User: Which surface of the target does this minibinder cover? The target is a pyridoxamine 5'-phosphate oxidase family protein from Actinomycetota.

Target: MTDLDQQARDVLDSVRYVVLATLDEDGRPRTSPVYFTPDRYARLYWVSHPDTHHCANLRRDARASGVVFDSTRPPGQGEAVYVTGTAREVGAAELDAHVPVAFDPARGARRFEPEELSGDADLRLWVLELEDVEVHVPAGHPELGTGRDRRVPVDPRV

Starting binder: MKIDKSLVREALNAAIGYEPEEILKMNKEEFKKYLKQAAIQMDAPYDFFEVIEENPEELLKIAKEIAKEDQ

The two are predicted to dock like this:
């Protein structure tokens, strides 16, 4: 039996980058790949320089969406996961609470210390709080296929 | 992240006002600042910023090779 919640978890666990979509000041869409860590599939953490375009965009309009997929898979096997939510920079006073869950050595990310993410440091911790998660279901899916591609809402949270 | 000519070329292409002659004059610290600004312009992920911080001499060597070719 297909478990789309678990499919979303598996993709979020195995793929290292999310492509974020944010809005430039003139309303044009911008995509930005960021190396992320999921936290219980309720939020995604990443680290960015605060002057990057996507950080400036998110300070102006915190709404973001993103896609996570393994682009090396054959056509029809990518199992894309779509996320939508609200993003913010994690403030210095909050870092002690977030740093322990924001980095996962199993994903290959080193752990940052709070002082590397605040003050005079080049980089900051960001979080996208997930509001909606969807998975792609291909038209020919053996159990769930309807003859057309669909995005199906899921709840991977644990 | 792999350090090679392609990575450095992409960063130089992102830099506003790239001038080969100016690259050839730079020391390590000037080049770090230059590349961090380019990384901002290309919306680079954090691991490129770490590469810049940890490997400025190698990146500068490659950048000077590219600049000589562009003259």
């Amino acid at each position: 039996m297909t478990d789309l919640d678990q499919q979303a978890r598996d993709v979020l666990d195995s793929v290292r980058y999310v492509v974020l979509a944010t809005l430039d000041e003139d309303g044009r869409p911008r995509t930005s790949p960021v190396y992320f860590t999921p936290d219980r599939y309720a939020r995604l953490y990443w680290v960015s320089h605060p002057d990057t375009h996507h950080c400036a965009n998110l300070r102006r309009d915190a709404r973001a969406s993103g896609v996570v997929f393994d682009s090396t898979r054959p056509p029809g096997q990518g199992e894309a996961v779509y996320v939508t939510g609200t993003a913010r920079e994690v403030g210095a006073a909050e870092l002690d609470a977030h740093v322990p869950v924001a980095f996962d050595p199993a994903r290959g990310a080193r752990r940052f210390e709070p002082e590397e993410l605040s003050g005079d440091a080049d980089l900051r911790l960001w979080v996208l709080e997930l509001e909606d998660v969807e998975v792609h279901v291909p038209a020919g899916h053996p159990e769930l296929g309807t003859g057309r591609d669909r995005r199906v809402p899921v709840d991977p949270r644990v | 992240m792999k350090i090679d000519k392609s990575l450095v070329r992409e960063a130089l292409n992102a830099a506003i006002g790239y001038e080969p002659e100016e690259i050839l004059k730079m020391n390590k610290e000037e080049f770090k600042k230059y590349l961090k600004q380019a990384a901002i312009q290309m919306d680079a992920p954090y691991d490129f910023f770490e590469v810049i911080e940890e490997n400025p001499e190698e990146l500068l060597k490659i950048a000077k090779e590219i600049a000589k070719e562009d003259q």

Model: It covers a patch of strands, loops and a little helix, where histidines and charged side chains lie beside hydrophobic ones. All structures and effects described here come from computational prediction, not measurement.

User: What happens with Asp43Leu, Tyr46Phe and Glu50Leu in the binder?

Model: Asp43, in a loop, hydrogen-bonds to target Ser32 and His54 and to the backbone of His53 and His54. In binder helix 4, Tyr46 rests against target Tyr35, Val47, Phe112 and Leu123, while Glu50 forms a salt bridge with target Arg110. The modelled interaction gets far weaker than at the start, with no reliable placement of the binder. Lost polar bonds may be responsible, but the three effects cannot be separated.

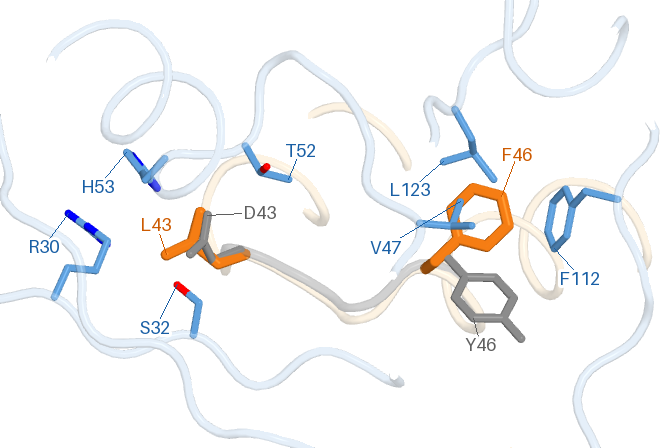
Asp43Leu and Tyr46Phe are overlaid on the starting pose, with old side chains gray, new ones orange and target residues, including Ser32 and Phe112, blue. Dashes in these pictures mark polar contacts in a single prediction; the text counts only contacts that most of the models share.

User: And Asp43Asn alone?

Model: Asp43 makes those hydrogen bonds and also leans on target His53. The modelled interface deteriorates sharply, leaving the binder's position uncertain. Asparagine is similar in size but neutral, suggesting that the site needs the charge or both hydrogen-bond-accepting oxygens.

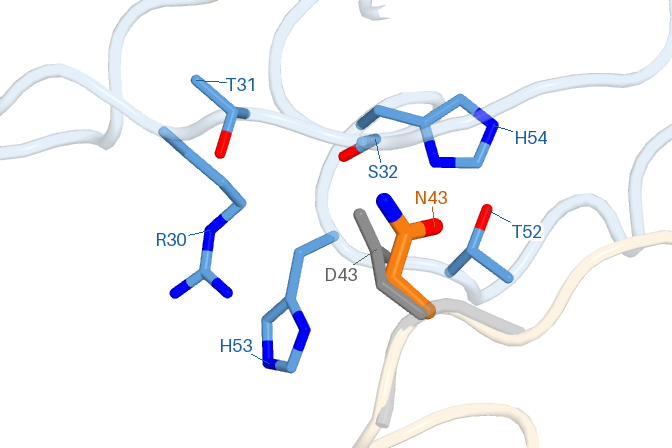
Asp43Asn is overlaid on the starting pose near target Ser32, His53 and His54.

User: What about Asp43Pro, Asp47Glu and Phe49Trp?

Model: Besides the Asp43 network, this involves two helix 4 residues: Asp47 hydrogen-bonds to target Tyr17, and Phe49 touches target His49 and Leu123. The result is a much weaker modelled interaction, without a dependable arrangement. Proline cannot reproduce aspartate's bonds, though the other changes may also contribute.

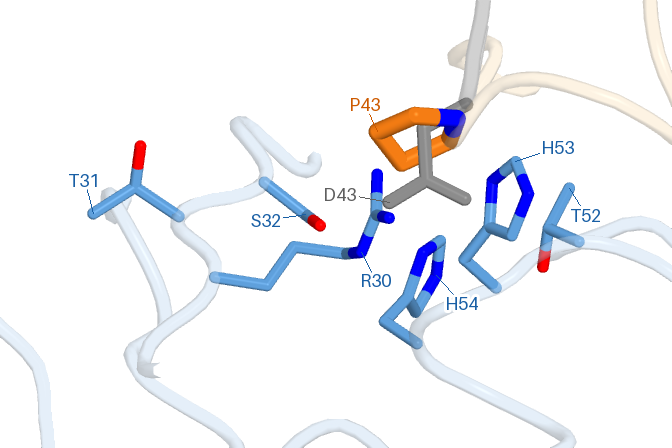
Asp43Pro is superimposed on the starting pose beside target Arg30, Ser32 and His54.

User: How does Ile40Thr fare?

Model: Ile40, in helix 3, sits against target His49 and Asp51. The modelled interface deteriorates. Threonine keeps both neighbours and binder Phe49 gains target Thr52, but Tyr46 loses target Tyr35 and Asp47 loses target Tyr17. A smaller, more polar side chain probably covers this spot less well.

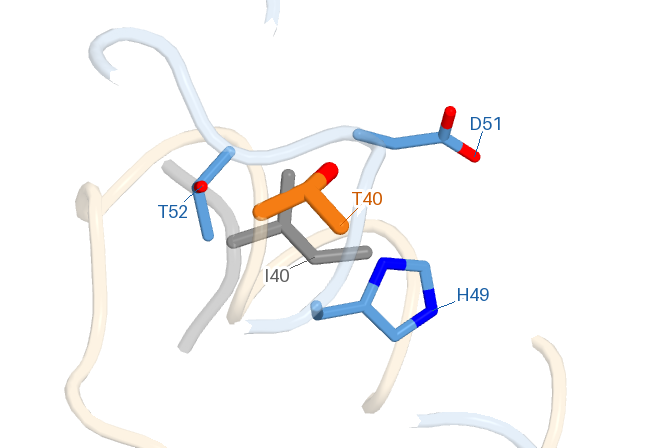
Ile40Thr appears with target His49, Asp51 and Thr52.

User: What do Ile40Gln, Pro45Phe and Tyr46Asp do?

Model: Ile40 contacts target His49 and Asp51, the loop residue Pro45 touches target Tyr17, and Tyr46 covers the hydrophobic patch around target Val47. The modelled interaction weakens greatly, and no trustworthy pose emerges. Putting a charge on that patch is one plausible cause.

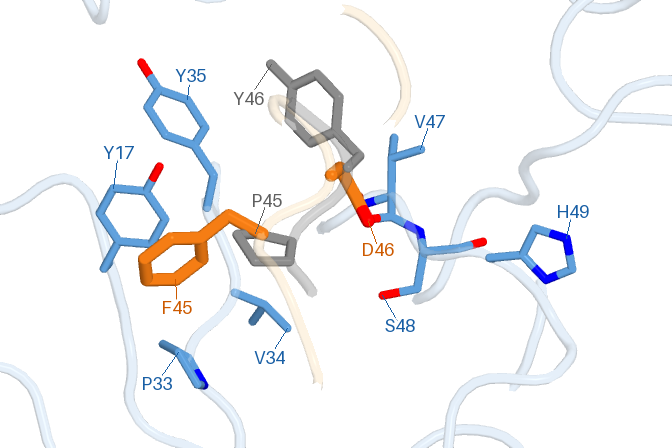
Tyr46Asp and Pro45Phe are overlaid on the starting pose near target Tyr17, Tyr35 and Val47.

User: And Ile40Met, Pro45Val and Tyr46Trp?

Model: The same three residues are replaced, with their contacts around target His49, Tyr17 and Val47. Here the modelled interface deteriorates severely, and new contacts cannot be assigned. Tryptophan may be too bulky, but no design tests it alone.

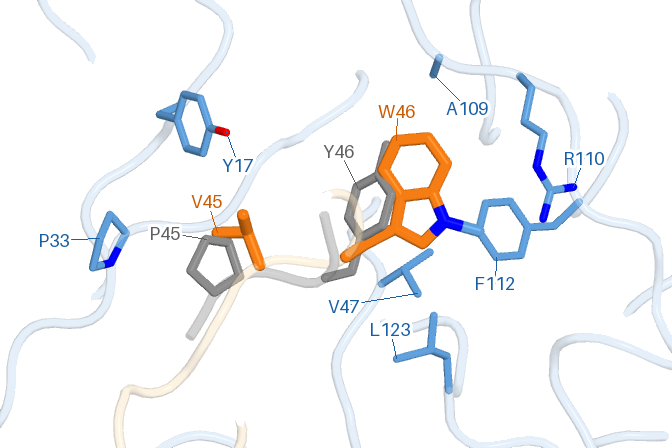
Tyr46Trp and Pro45Val are shown with target Tyr17, Phe112 and Leu123.

User: What about Asp43Asn, Pro45Met and Tyr46Val?

Model: The original residues meet the target at Ser32 and its histidine pair, at Tyr17, and at the hydrophobic patch, respectively. The modelled interaction is far weaker, with no settled pose. Asp43Asn does that by itself, so little can be learned about the other two.

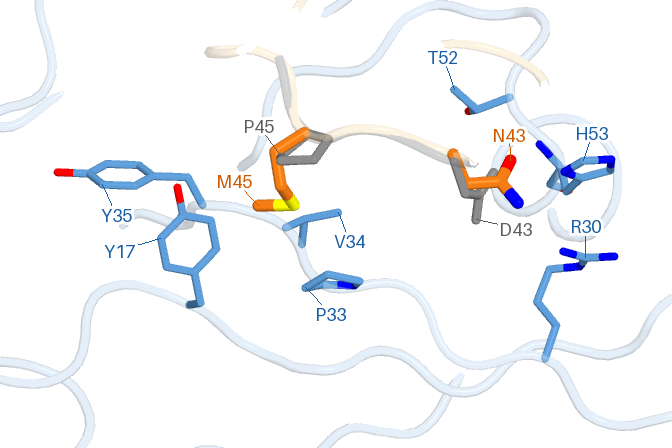
Asp43Asn and Pro45Met are laid onto the starting pose near target Tyr17, Arg30 and His53.

User: What follows from Lys36Asn, Ile40Asn and Glu53Lys?

Model: Lys36, in helix 3, forms a salt bridge with target Asp122, while Glu53, in helix 4, puts a like charge near that aspartate. Ile40 touches target His49 and Asp51. The modelled interface deteriorates greatly, and the binder cannot be placed with confidence. Losing the bridge and the isoleucine may outweigh any relief of repulsion.

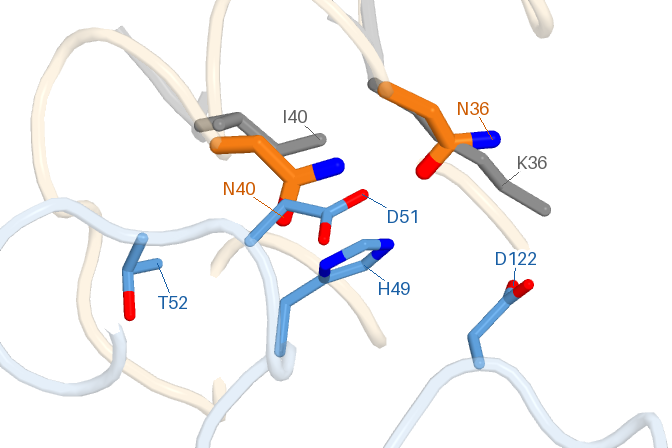
Ile40Asn and Lys36Asn are overlaid on the starting pose beside target His49, Asp51 and Asp122.

User: And Asp43Ala?

Model: Aspartate bonds to target Ser32, His53 and His54. With alanine, the modelled interaction gets much weaker and the pose is unresolved. A methyl group offers no hydrogen bonds, which likely explains it.

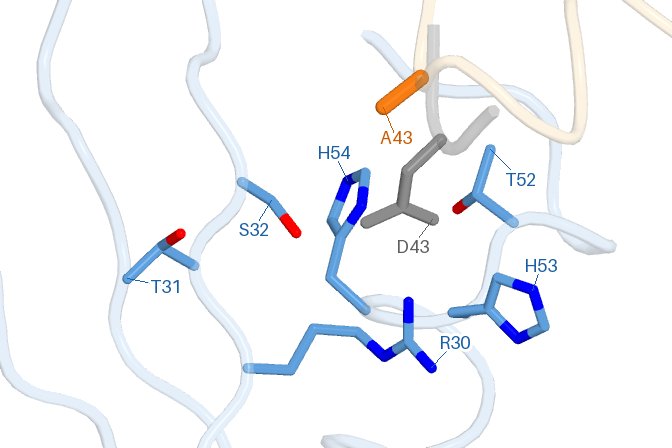
Asp43Ala appears beside target Ser32, His53 and His54.

User: What does Gln41Glu do?

Model: Gln41, in helix 3, only grazes target His53. The modelled interface improves, and this design replaces the start as the running best. Glu41 makes a backbone hydrogen bond with His53. Binder Asp43 gains a salt bridge to target Arg30, Phe49 reaches target Thr52, and Glu50 meets target Phe112, although Tyr46 loses target Tyr35 and Asp47 loses target Tyr17. The benefit may come from a small resettling of the binder, since the new charge has no evident partner.

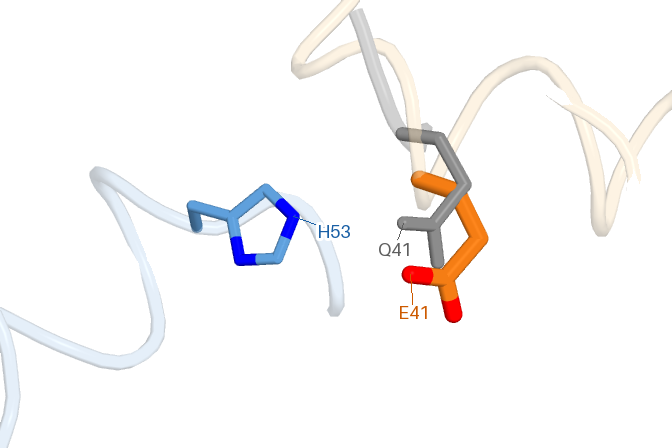
Gln41Glu is shown with target His53.

User: With Glu41 carried forward, what about Asp43Gln?

Model: Asp43 now pairs with target Arg30 on top of its hydrogen bonds. The modelled interaction becomes far weaker than in the running best, with no reliable pose. Longer and neutral, glutamine probably suits neither the spacing nor the arginine.

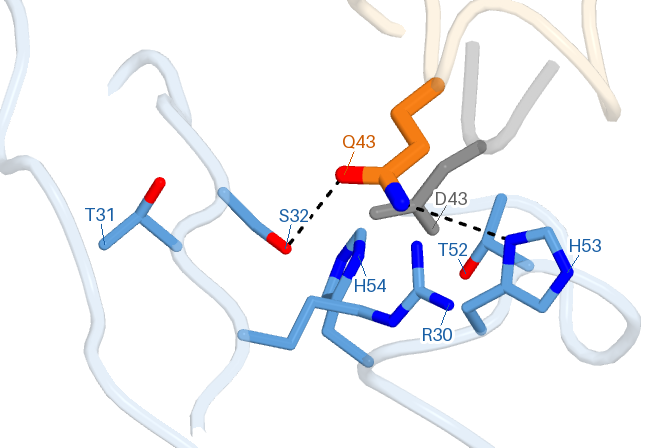
Asp43Gln is drawn with target Arg30, Ser32 and His54.

User: And Ile40Ser?

Model: Ile40 still lies against target His49 and Asp51. This change weakens the modelled interaction. Serine keeps only Asp51, apparently being too small to span both.

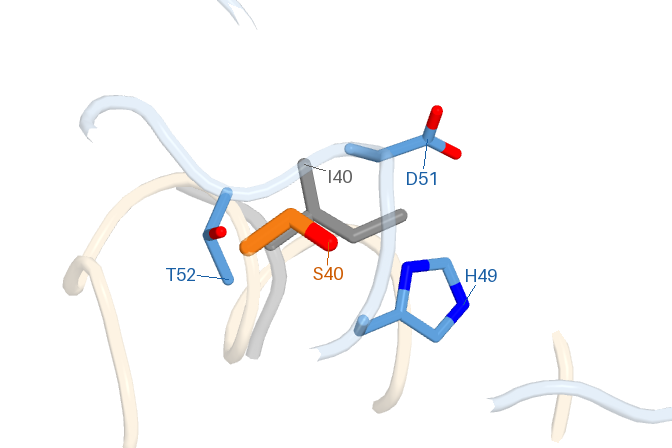
Ile40Ser appears near target His49 and Asp51.

User: How about Ile40Gln?

Model: It replaces the same isoleucine over target His49 and Asp51, and the modelled interface deteriorates sharply. Glutamine retains only Asp51. Binder Lys36 also stops packing against target Asp122, Asp43 loses its bridge to target Arg30, and Phe49 loses target Leu123. Taken with threonine and serine, this suggests that hydrophobic shape matters more than length.

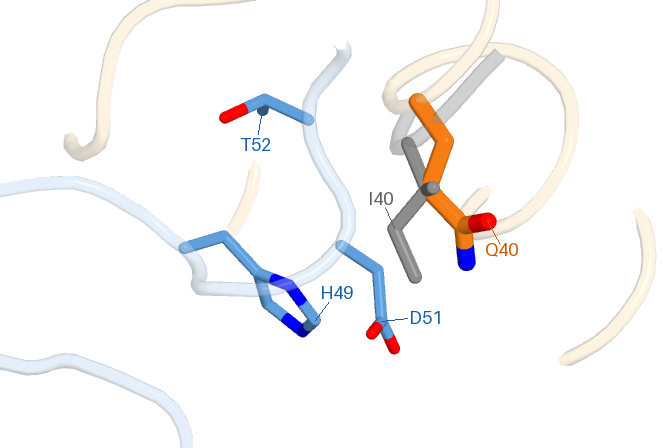
Ile40Gln is shown beside target His49, Asp51 and Thr52.

User: What happens with Pro45Ser, Glu50Leu and Lys64Arg?

Model: In the running best, neither Pro45 nor Lys64, in helix 5, has a consistent target contact. Glu50 pairs with target Arg110 and touches Phe112. The modelled interaction gets stronger, so all three changes join the running best. Leu50 nestles against target Arg110 and Leu123, while Ser45 and Arg64 have no steady partners. Hydrophobic packing may more than repay the lost salt bridge, but no design isolates leucine's effect.

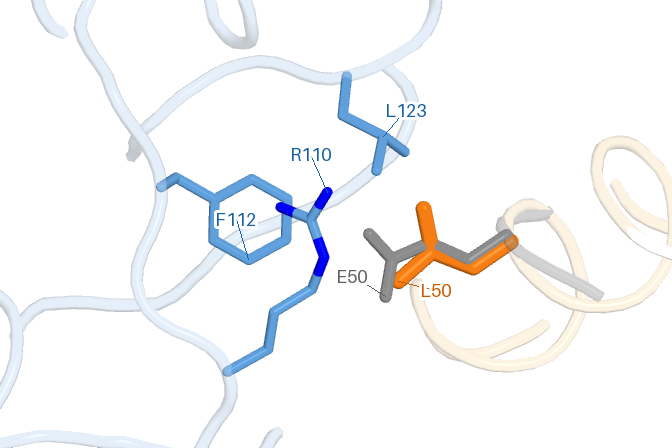
Glu50Leu appears with target Arg110, Phe112 and Leu123.

User: What about Asp43Ser, Tyr46Pro and Glu53Tyr?

Model: Asp43 holds its polar network, Tyr46 covers target Val47, Phe112 and Leu123, and Glu53 lies near target Asp122. A large deterioration of the modelled interface follows, leaving no credible placement. Serine lacks the charge and proline may distort helix 4, so the effect of Glu53Tyr stays unknown.

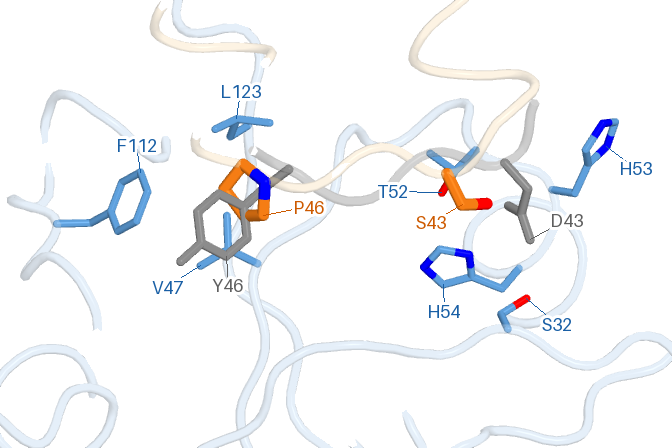
Asp43Ser and Tyr46Pro are drawn with target Ser32, His54, Val47 and Phe112.

User: And Gln37Glu, Tyr46Phe and Asp47Gln?

Model: Gln37, in helix 3, and Asp47 have no lasting target contact in the running best, while Tyr46 touches target Val47, Phe112 and Leu123. The modelled interaction is essentially unchanged, and these changes are not kept. Phe46 preserves those contacts, and Gln47 hydrogen-bonds to target Tyr17. The tyrosine hydroxyl seems dispensable, though opposing effects could cancel.

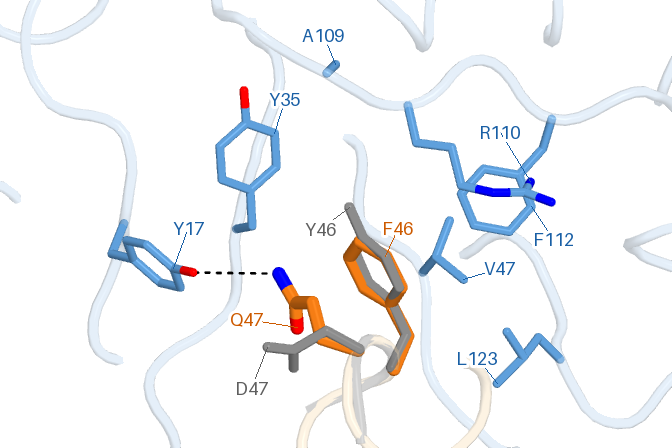
Tyr46Phe and Asp47Gln appear with target Tyr17, Val47, Phe112 and Leu123.

User: What does Phe49Met do?

Model: Phe49 rests on target His49, Thr52 and Leu123. The modelled interaction gets much weaker. Methionine keeps His49 and Leu123 but loses Thr52. That loss hardly explains so large an effect, so the ring's flat, rigid shape may matter.

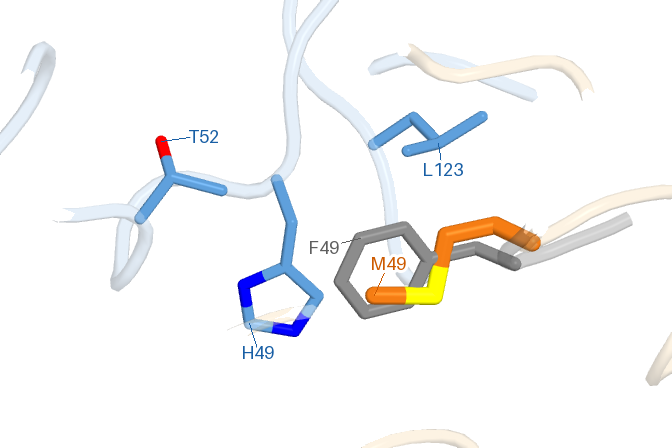
Phe49Met is shown with target His49, Thr52 and Leu123.

User: Which design is best overall, and what does this target want?

Model: The best carries Gln41Glu, Pro45Ser, Glu50Leu and Lys64Arg, and its modelled interaction is far stronger than at the start.

Final binder: MKIDKSLVREALNAAIGYEPEEILKMNKEEFKKYLKQAAIEMDASYDFFLVIEENPEELLKIAREIAKEDQ

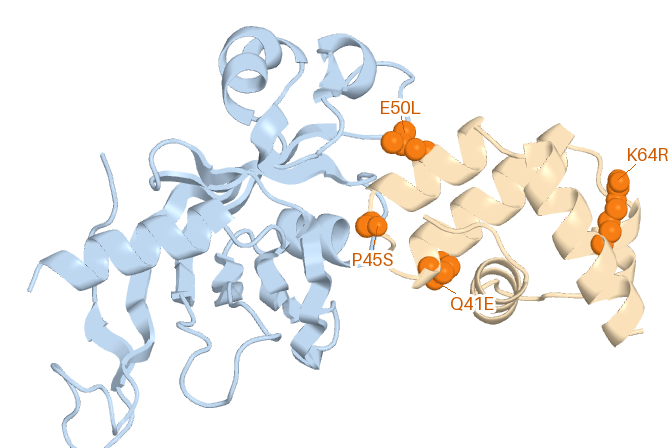
The whole final complex shows the target in pale blue and the binder in pale orange, with side chains that differ from the start as orange spheres.

The predictions favor an aspartate at binder position 43, bonding to target Arg30, Ser32, His53 and His54, supported by hydrophobic packing. That means isoleucine at 40 over target His49 and Asp51, phenylalanine at 49 against target His49, Thr52 and Leu123, and tyrosine or probably phenylalanine at 46 on target Val47, Phe112 and Leu123. They also favor glutamate at 41 and, less certainly, leucine at 50. Binder Lys36 keeps its salt bridge to target Asp122, though its value is never tested alone.

They argue against neutral replacements at 43, polar side chains at 40 and methionine at 49. On weaker evidence from combined changes, they also discourage removing or enlarging the ring at 46.